Client: The target is a putative collagen-binding domain-containing protein from a Phycisphaerales bacterium, and the sequence may be just one domain of it. The binder is an 89-residue minibinder. These are the two starting chains.
Target sequence: MDEHLFNFYIAGIFEFAYLACDPGKAYALYFTDGGEIGLDLRKAGGRYSLRWIDIRTGKWKGEQTISGEKIVTIKAPGKGHWLAVIIGQ
Starting binder sequence: NNITKILKKIVKKEAFFQLDRLKKKGKLSEKEVEELKKLFEKALKIAKSEEAVIKLFVGFHKGVEAGRKSGKFYEPLKKAIEDFIKENQ

This is the structural model for those sequences.
């Protein structure tokens, strides 16, 4: 069920960050040029895998686990175009 | 397949934003943007997996970069999306 998608844009440190999500299940964050944001998981329990993909190359970079029930800082690996893929475990 | 749907929404939003921005800058006509949007939507319908959606988005980005280098955006964007469609039909 994708009826509750959130999108926001951050100006300043980086040009844009977009969010699309199925709350509590899956989140995607697109960073136009690196940066970081706080992902609000305070109402989303459990654990999530976080994977990054470098959009310029199409190559995956890393996988880590994050926990819900808090605001989680999501920081892109570097400058450039990055997509974070976050999946509930 | 919630993550594939979420990814489609975020890549569509970014791609359409970039096309509209190129129109505002005089780099694409309104008709060219309309045609590229239709082509991108066709490609999204063909993309059946997370990896396919990412591949489409990577190709789109490469088309934009080719346009920045050459000053001509329509043909490299059209080619990038058409190549995805051919490869994934």
């Amino acid at each position: 069920m994708d009826e509750h998608l959130f999108n926001f844009y951050i100006a300043g440190i980086f040009e844009f960050a977009y969010l699309a999500c199925d709350p509590g299940k899956a989140y995607a964050l697109y960073f136009t040029d690196g940066g970081e944001i706080g992902l609000d998981l305070r109402k989303a329990g459990g654990r999530y895998s976080l994977r990054w993909i470098d959009i310029r190359t199409g190559k995956w970079k890393g996988e880590q686990t994050i926990s819900g029930e808090k605001i989680v800082t999501i920081k892109a690996p570097g400058k450039g175009h990055w997509l974070a893929v976050i999946i509930g475990q | 397949n919630n993550i594939t749907k979420i990814l489609k929404k975020i890549v569509k939003k970014e791609a359409f934003f970039q096309l509209d921005r190129l129109k505002k800058k005089g780099k694409l006509s309104e008709k060219e943007v309309e045609e590229l949007k239709k082509l991108f939507e066709k490609a999204l319908k063909i993309a059946k997996s997370e990896e396919a959606v990412i591949k489409l988005f990577v190709g789109f980005h490469k088309g934009v970069e080719a346009g920045r280098k050459s000053g001509k955006f329509y043909e490299p964007l059209k080619k990038a999306i058409e190549d995805f469609i051919k490869e994934n039909q």
How does the starting design sit on the target?

Consultant: It lays two of its helices, the first and the third, across a face built mostly from strands. On helix 1, binder Ile6 packs on target Ala20, Cys21, Asp22 and Ala26, and Ile10 packs on a broad patch from Tyr18 to Ala20 and from Ala28 to Tyr30. Leu7 meets target Leu83, Phe17 meets Phe16, and Ile3 meets Val85 and Ile87. Polar contacts frame this greasy stripe: binder Asn2 hydrogen-bonds to target Asp22, and Glu14 to Tyr18. On helix 3, binder Glu50 forms a salt bridge with target Arg51 and packs on Trp60, while Ile54, Phe57, Val58 and His61 cover Ile53, Ile55, Trp60 and their neighbors. All of this is computed: the poses are models, and every effect on binding discussed here is a prediction, not a measurement.

Client: Start with Lys13Glu on helix 1. Lys13 has no steady contact with the target. What does reversing its charge do?

Consultant: The mutation is predicted to be strongly deleterious, so the starting design remains the reference. Glu13 makes no steady contact either, so the contacts don't explain the size of the drop. A charge reversal can matter beyond direct contact, but that is only a possibility here.

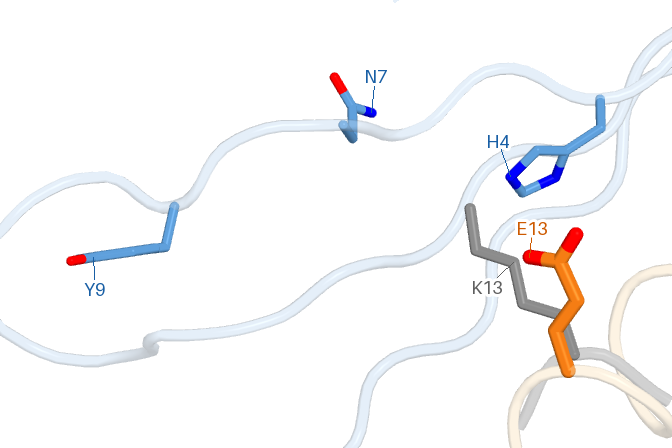
Lys13Glu, with the old side chain in gray, the new one in orange and target residues His4, Asn7 and Tyr9 in blue. Here and below, any dashes link polar atoms that lie close in one sampled model; the discussion ignores those that don't recur across predictions.

Client: Next is Ile10Phe. Ile10 sits mid-helix 1 and packs on target Tyr18, Leu19, Ala20, Ala28, Leu29 and Tyr30. Does an aromatic ring suit that patch?

Consultant: Predicted affinity falls sharply, and the reference is unchanged. With Phe10 the model no longer settles on a dependable placement for the binder, so there are no new contacts to read. Phenylalanine is as greasy as isoleucine but larger, so the likely problem is room.

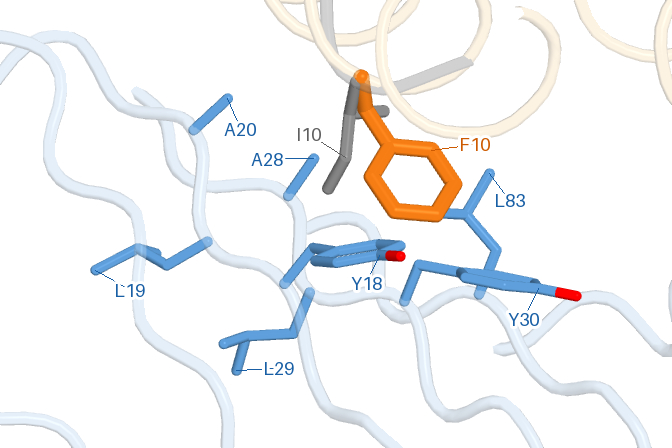
Ile10Phe, laid onto the earlier design's pose, near target Tyr18, Ala20, Ala28, Leu29, Tyr30 and Leu83.

Client: One turn earlier on the same helix is Ile6, against target Ala20, Cys21, Asp22 and Ala26. What about Ile6Leu, which keeps the size and only moves the branch point?

Consultant: This one is predicted to improve binding, and the Leu6 design becomes the reference. Leu6 still packs on target Ala20, Cys21 and Ala26, though no longer on Asp22. The gain may come from a better fit of the differently branched side chain, but the contact list alone doesn't show why.

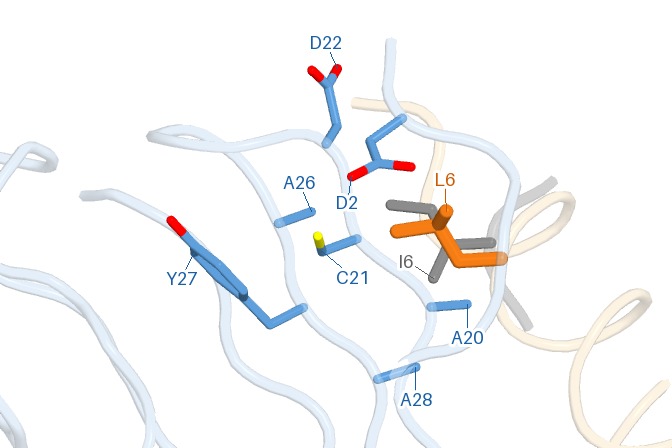
Ile6Leu beside target Ala20, Cys21, Asp22, Ala26, Tyr27 and Ala28.

Client: Staying at that position, Leu6Asp replaces a greasy side chain with a charged one. Leu6 now rests on target Ala20, Cys21 and Ala26. How does the design fare?

Consultant: Badly: the mutation is predicted to be strongly deleterious, and Leu6 stays in the reference. No trustworthy pose emerges with Asp6. A negative charge is costly to bury against alanine and cysteine, which probably accounts for much of the loss.

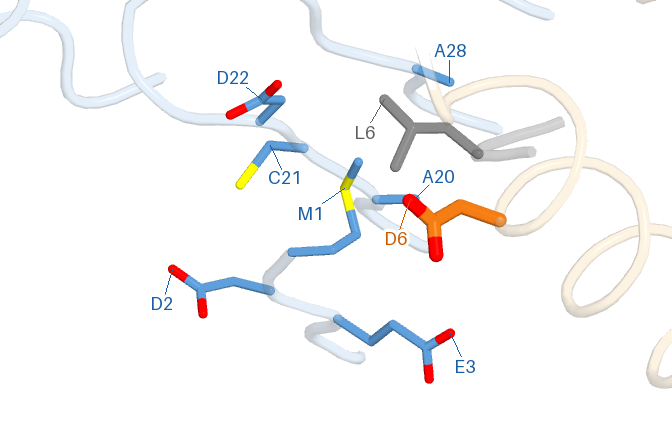
Leu6Asp with target Met1, Asp2, Glu3, Ala20, Cys21, Asp22 and Ala28.

Client: Back to Ile10, which in the reference packs on target Leu19, Ala20, Ala28, Leu29 and Tyr30. If phenylalanine is one extreme, what does the small side chain in Ile10Ala do?

Consultant: Predicted binding is reduced, though less drastically than with phenylalanine, and the reference holds. Ala10 makes only faint contact with target Ala20, Ala28 and Leu83, and the whole binder shifts. Binder Leu6 picks up Tyr27 and Ala28 but loses Cys21, Ile54 gains Gly58, and both the hydrogen bond from Asn2 to Asp22 and the packing of Ile3 on Val85 disappear. Alanine is probably too short to fill the space isoleucine occupies.

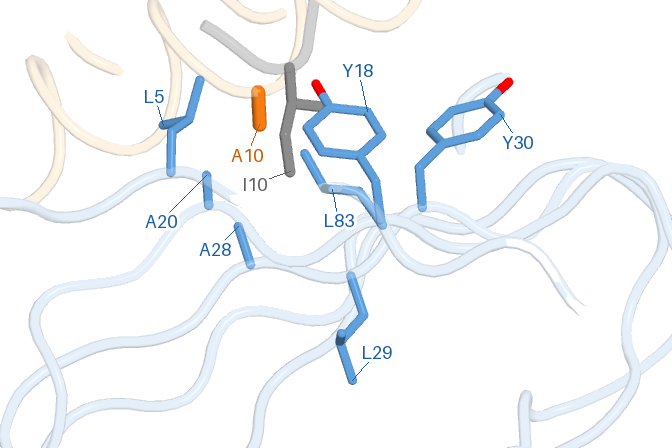
Ile10Ala among target Tyr18, Ala20, Ala28, Leu29, Tyr30 and Leu83.

Client: Now helix 3. His61 packs on target Ile55 and His81. What follows from His61Gln, which stays polar but gives up the ring?

Consultant: The mutation is predicted to be deleterious, so His61 stays. Gln61 hydrogen-bonds to target Tyr30 but no longer packs on Ile55 or His81. Farther away, binder Ile3 loses Ile87 and Glu50 loses Trp60. One new hydrogen bond seemingly doesn't repay the lost packing.

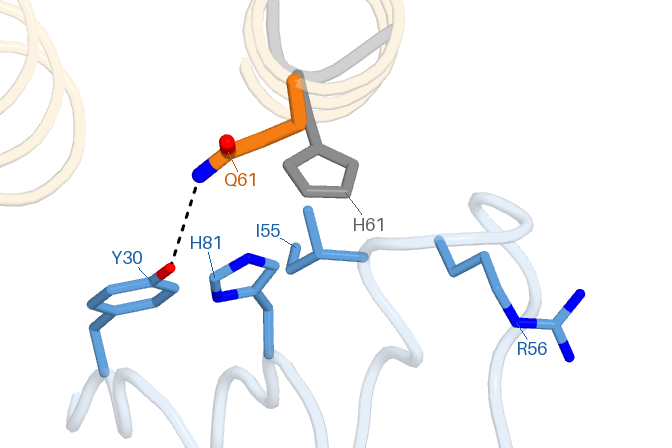
His61Gln with target Tyr30, Ile55, Arg56 and His81.

Client: Lys9 on helix 1 forms a salt bridge with target Glu3. Lys9Met removes that charge. Is the salt bridge essential?

Consultant: Apparently not, since the mutation is predicted to be neutral. The reference keeps its lysine. Met9 packs on target Phe6 instead, and binder Lys13 gains packing on Phe8. A greasy contact seems to stand in for the lost charge pair.

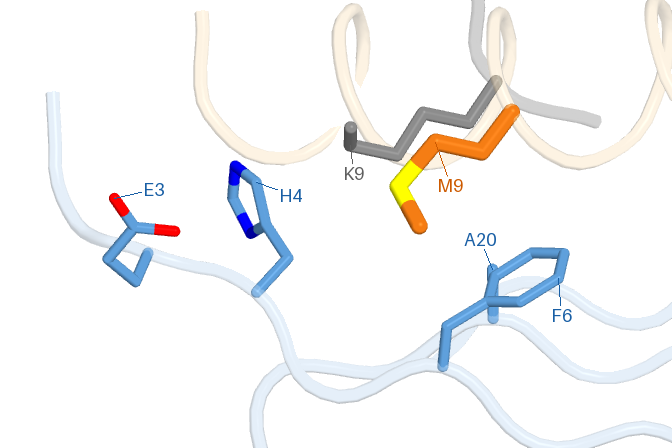
Lys9Met near target Glu3, His4, Phe6 and Ala20.

Client: Glu50 on helix 3 also has a salt bridge, with target Arg51, and it packs on Trp60. Glu50Gln has nearly the same shape but no charge. What changes?

Consultant: Predicted binding is essentially unchanged, and Glu50 stays in the reference. Gln50 has only glancing contact with target Arg51, Trp60 and Val85. The salt bridge therefore seems to contribute little overall, perhaps because pairing charges also means stripping water from them.

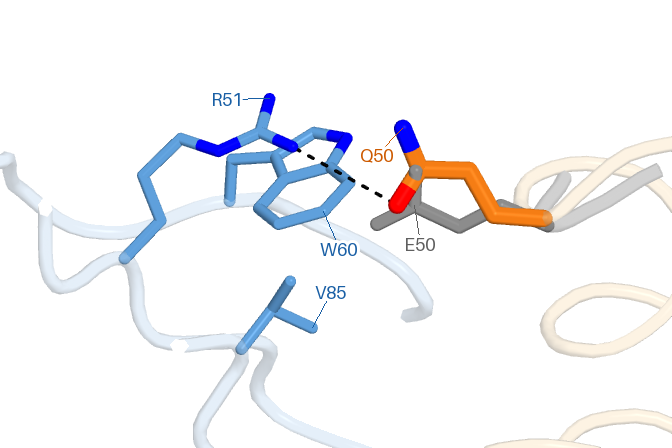
Glu50Gln facing target Arg51, Trp60 and Val85.

Client: Return to His61, over target Ile55 and His81. His61Phe keeps a ring but drops the polarity. Does that matter?

Consultant: Hardly: the design is predicted to bind about as well as the reference, which is not replaced. Phe61 packs on the same two target residues, and binder Asn2 gains packing on Asp22. Set beside the glutamine variant, this suggests that a flat ring counts for more here than polarity.

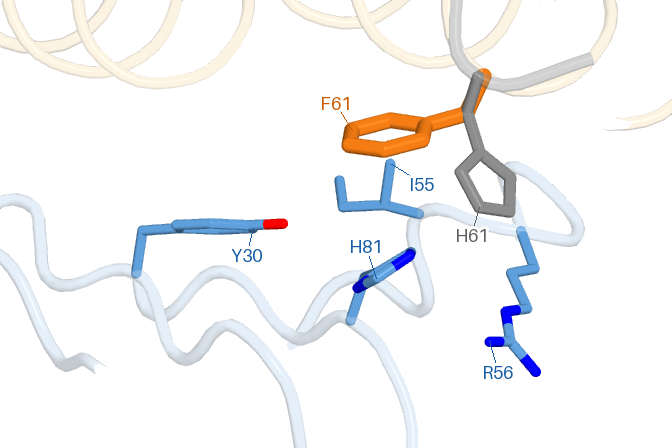
His61Phe over target Tyr30, Ile55, Arg56 and His81.

Client: Ile54, one turn along helix 3 from Glu50, packs on target Ile53 and Trp60. Ile54Met offers a longer, more flexible side chain. What is the result?

Consultant: This mutation is predicted to impair binding, and isoleucine is retained. Met54 keeps target Ile53 and reaches Leu83 but gives up Trp60, while binder Lys5 gains Met1. Losing the packing on the tryptophan is a plausible cause, as is the cost of holding a floppier side chain still.

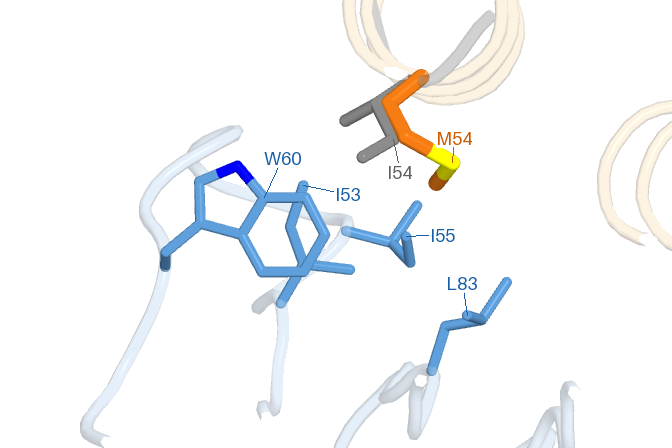
Ile54Met with target Ile53, Ile55, Trp60 and Leu83.

Client: Position 50 again. Glu50Ile swaps the salt bridge with target Arg51 for a branched, greasy side chain that could still meet Trp60. How does it compare?

Consultant: Its predicted effect is neutral, so glutamate remains. Ile50 does pack on target Trp60, but binder Ile54 loses its own contact with that residue. The two changes may roughly cancel.

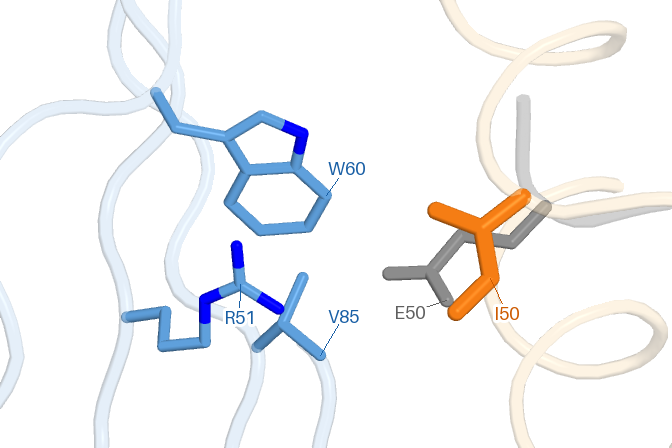
Glu50Ile near target Arg51, Trp60 and Val85.

Client: Phe57, in the middle of the helix 3 contact, packs on target Tyr30 and Ile55. Phe57Gln puts a polar side chain there. Is the ring needed?

Consultant: The predictions don't show that it is. Affinity is expected to stay level, and the reference is kept as it was. Gln57 still packs on target Tyr30 and Ile55 and adds a hydrogen bond to Tyr30. Elsewhere the changes go both ways: binder Leu6 gains Tyr27 and Ala28 and Ile10 gains Leu83, but Asn2 loses its hydrogen bond to Asp22, Ile3 loses Val85 and Glu50 loses its salt bridge. Glutamine is long enough to cover the same spot, and tyrosine offers it a polar partner.

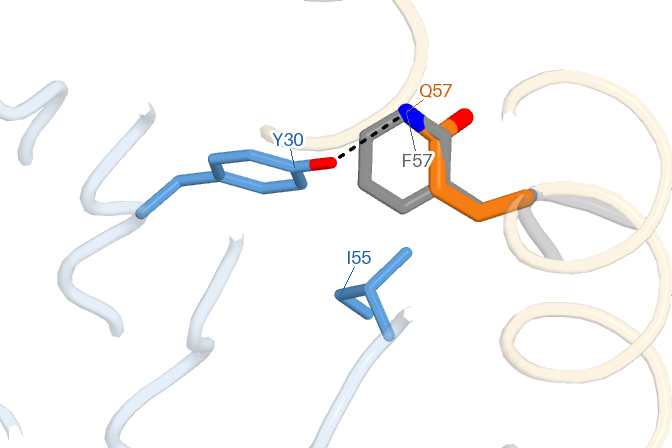
Phe57Gln beside target Tyr30 and Ile55.

Client: At position 6, leucine packs on target Ala20, Cys21 and Ala26. Would Leu6Phe, greasy but bulkier, fit there?

Consultant: It is predicted to be strongly deleterious, leaving Leu6 in place. As with Phe10, the model finds no placement it can stand behind. The new side chain is still hydrophobic, so size is the likelier culprit.

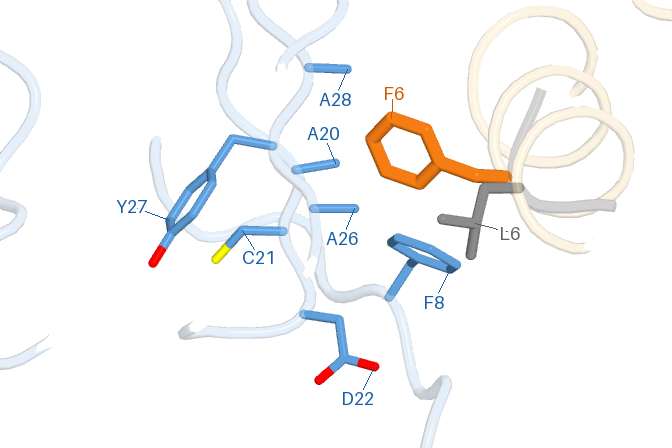
Leu6Phe with target Phe8, Ala20, Cys21, Asp22, Ala26, Tyr27 and Ala28.

Client: And the opposite case, Leu6Gly, which removes the side chain from that same contact?

Consultant: Predicted affinity falls, but not as steeply as with aspartate or phenylalanine; the reference stands. Gly6 only grazes target Ala20. Binder Ile3 gains Ala26 and Ala28 and Ile54 gains Leu83, while Ile10 loses Leu29 and Glu50 loses Trp60. Neighbors cover some of the gap, yet apparently not enough, and glycine also tends to loosen a helix.

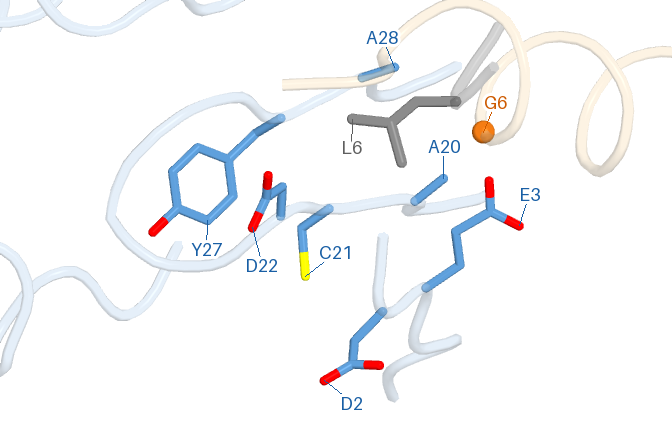
Leu6Gly near target Asp2, Glu3, Ala20, Cys21, Asp22, Tyr27 and Ala28.

Client: Glu14 on helix 1 packs on target Tyr18 and Tyr30. Glu14Met trades its charge for more greasy surface. Is that a good exchange?

Consultant: The predictions say no: the mutation is deleterious, and Glu14 is kept. Met14 packs on target Tyr18 and Tyr30 and adds Ala28, but the binder moves. Leu6 now lies against Phe6, Phe8 and Ile87, Asn2 loses its hydrogen bond to Asp22, and Ile3 loses Val85 and Ile87. Local packing grows, so the harm more likely lies in the shift, or in losing a polar group beside two tyrosines.

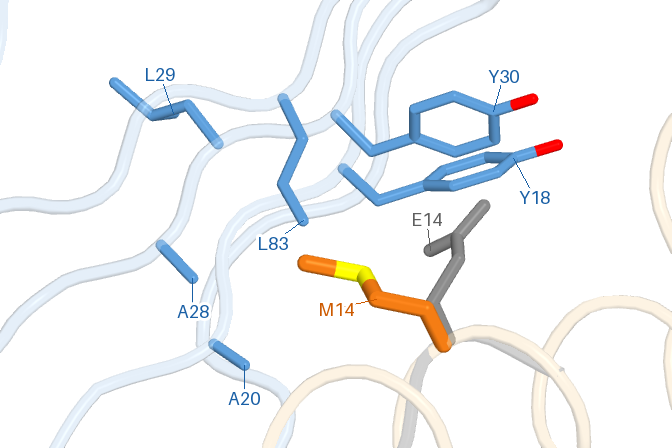
Glu14Met, with the old binder laid onto the new pose, near target Tyr18, Ala20, Ala28, Leu29, Tyr30 and Leu83.

Client: Position 50 once more, where glutamate pairs with target Arg51 and packs on Trp60. What does Glu50Met do?

Consultant: It is predicted to be beneficial, and the Met50 design replaces the reference. Met50 packs on target Trp60 and Val85, and the only loss elsewhere is binder Ile3's contact with Ile87. Methionine is both greasy and long, which may let it cover two hydrophobic residues, where isoleucine packs on one and glutamine only skims them.

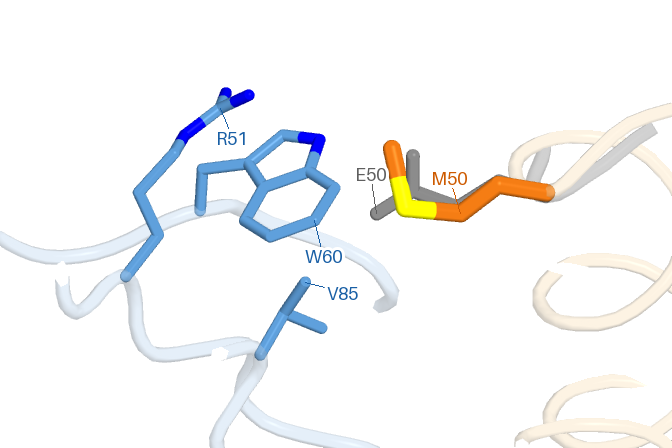
Glu50Met against target Arg51, Trp60 and Val85.

Client: Which design is the best overall, then?

Consultant: The one carrying Ile6Leu/Glu50Met, which is predicted to bind better than the starting design, with a confidently modelled interface. Leu6 packs on target Met1, Ala20, Cys21 and Ala26, and Met50 on Trp60 and Val85. The salt bridge from binder Lys9 to Glu3 and the hydrogen bonds from Asn2 to Asp22 and from Glu14 to Tyr18 are all present.
Final binder sequence: NNITKLLKKIVKKEAFFQLDRLKKKGKLSEKEVEELKKLFEKALKIAKSMEAVIKLFVGFHKGVEAGRKSGKFYEPLKKAIEDFIKENQ

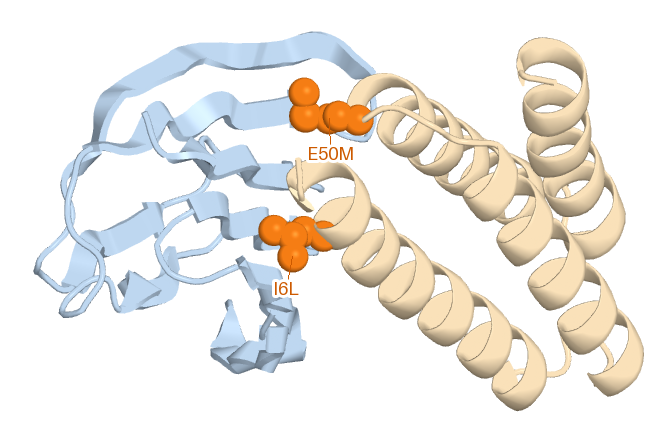
The whole final complex, with the target in pale blue, the binder in pale orange and the side chains that differ from the start, Leu6 and Met50, as orange spheres.

Client: What does this target want from a binder?

Consultant: The predictions favor a greasy stripe on helix 1 with side chains of the right size. Position 6 faces target Ala20, Cys21 and Ala26 and does best with leucine; isoleucine is serviceable, glycine leaves too little, and aspartate and phenylalanine are the ones to avoid. Position 10, over Ala20, Ala28, Leu29 and Tyr30, favors isoleucine over both the smaller alanine and the much worse phenylalanine.

On helix 3, position 50 rewards a long hydrophobic side chain that reaches Trp60 and Val85: methionine helps, while glutamate, glutamine and isoleucine come out level with one another. Position 54 prefers isoleucine to methionine, so the same residue can help at one site and hurt a turn away. Position 61 favors a ring, histidine or phenylalanine, over glutamine. Position 57 tolerates either phenylalanine or glutamine against Tyr30 and Ile55.

Charge needs judging site by site. Keeping Glu14 beside Tyr18 and Tyr30 is favored over methionine, and Lys13 over glutamate, although the contacts don't explain the latter. The salt bridges at positions 9 and 50 look replaceable. The broad lesson is to match size before adding bulk, keep charge out of the alanine-lined patch, and not assume that more contacts mean tighter predicted binding.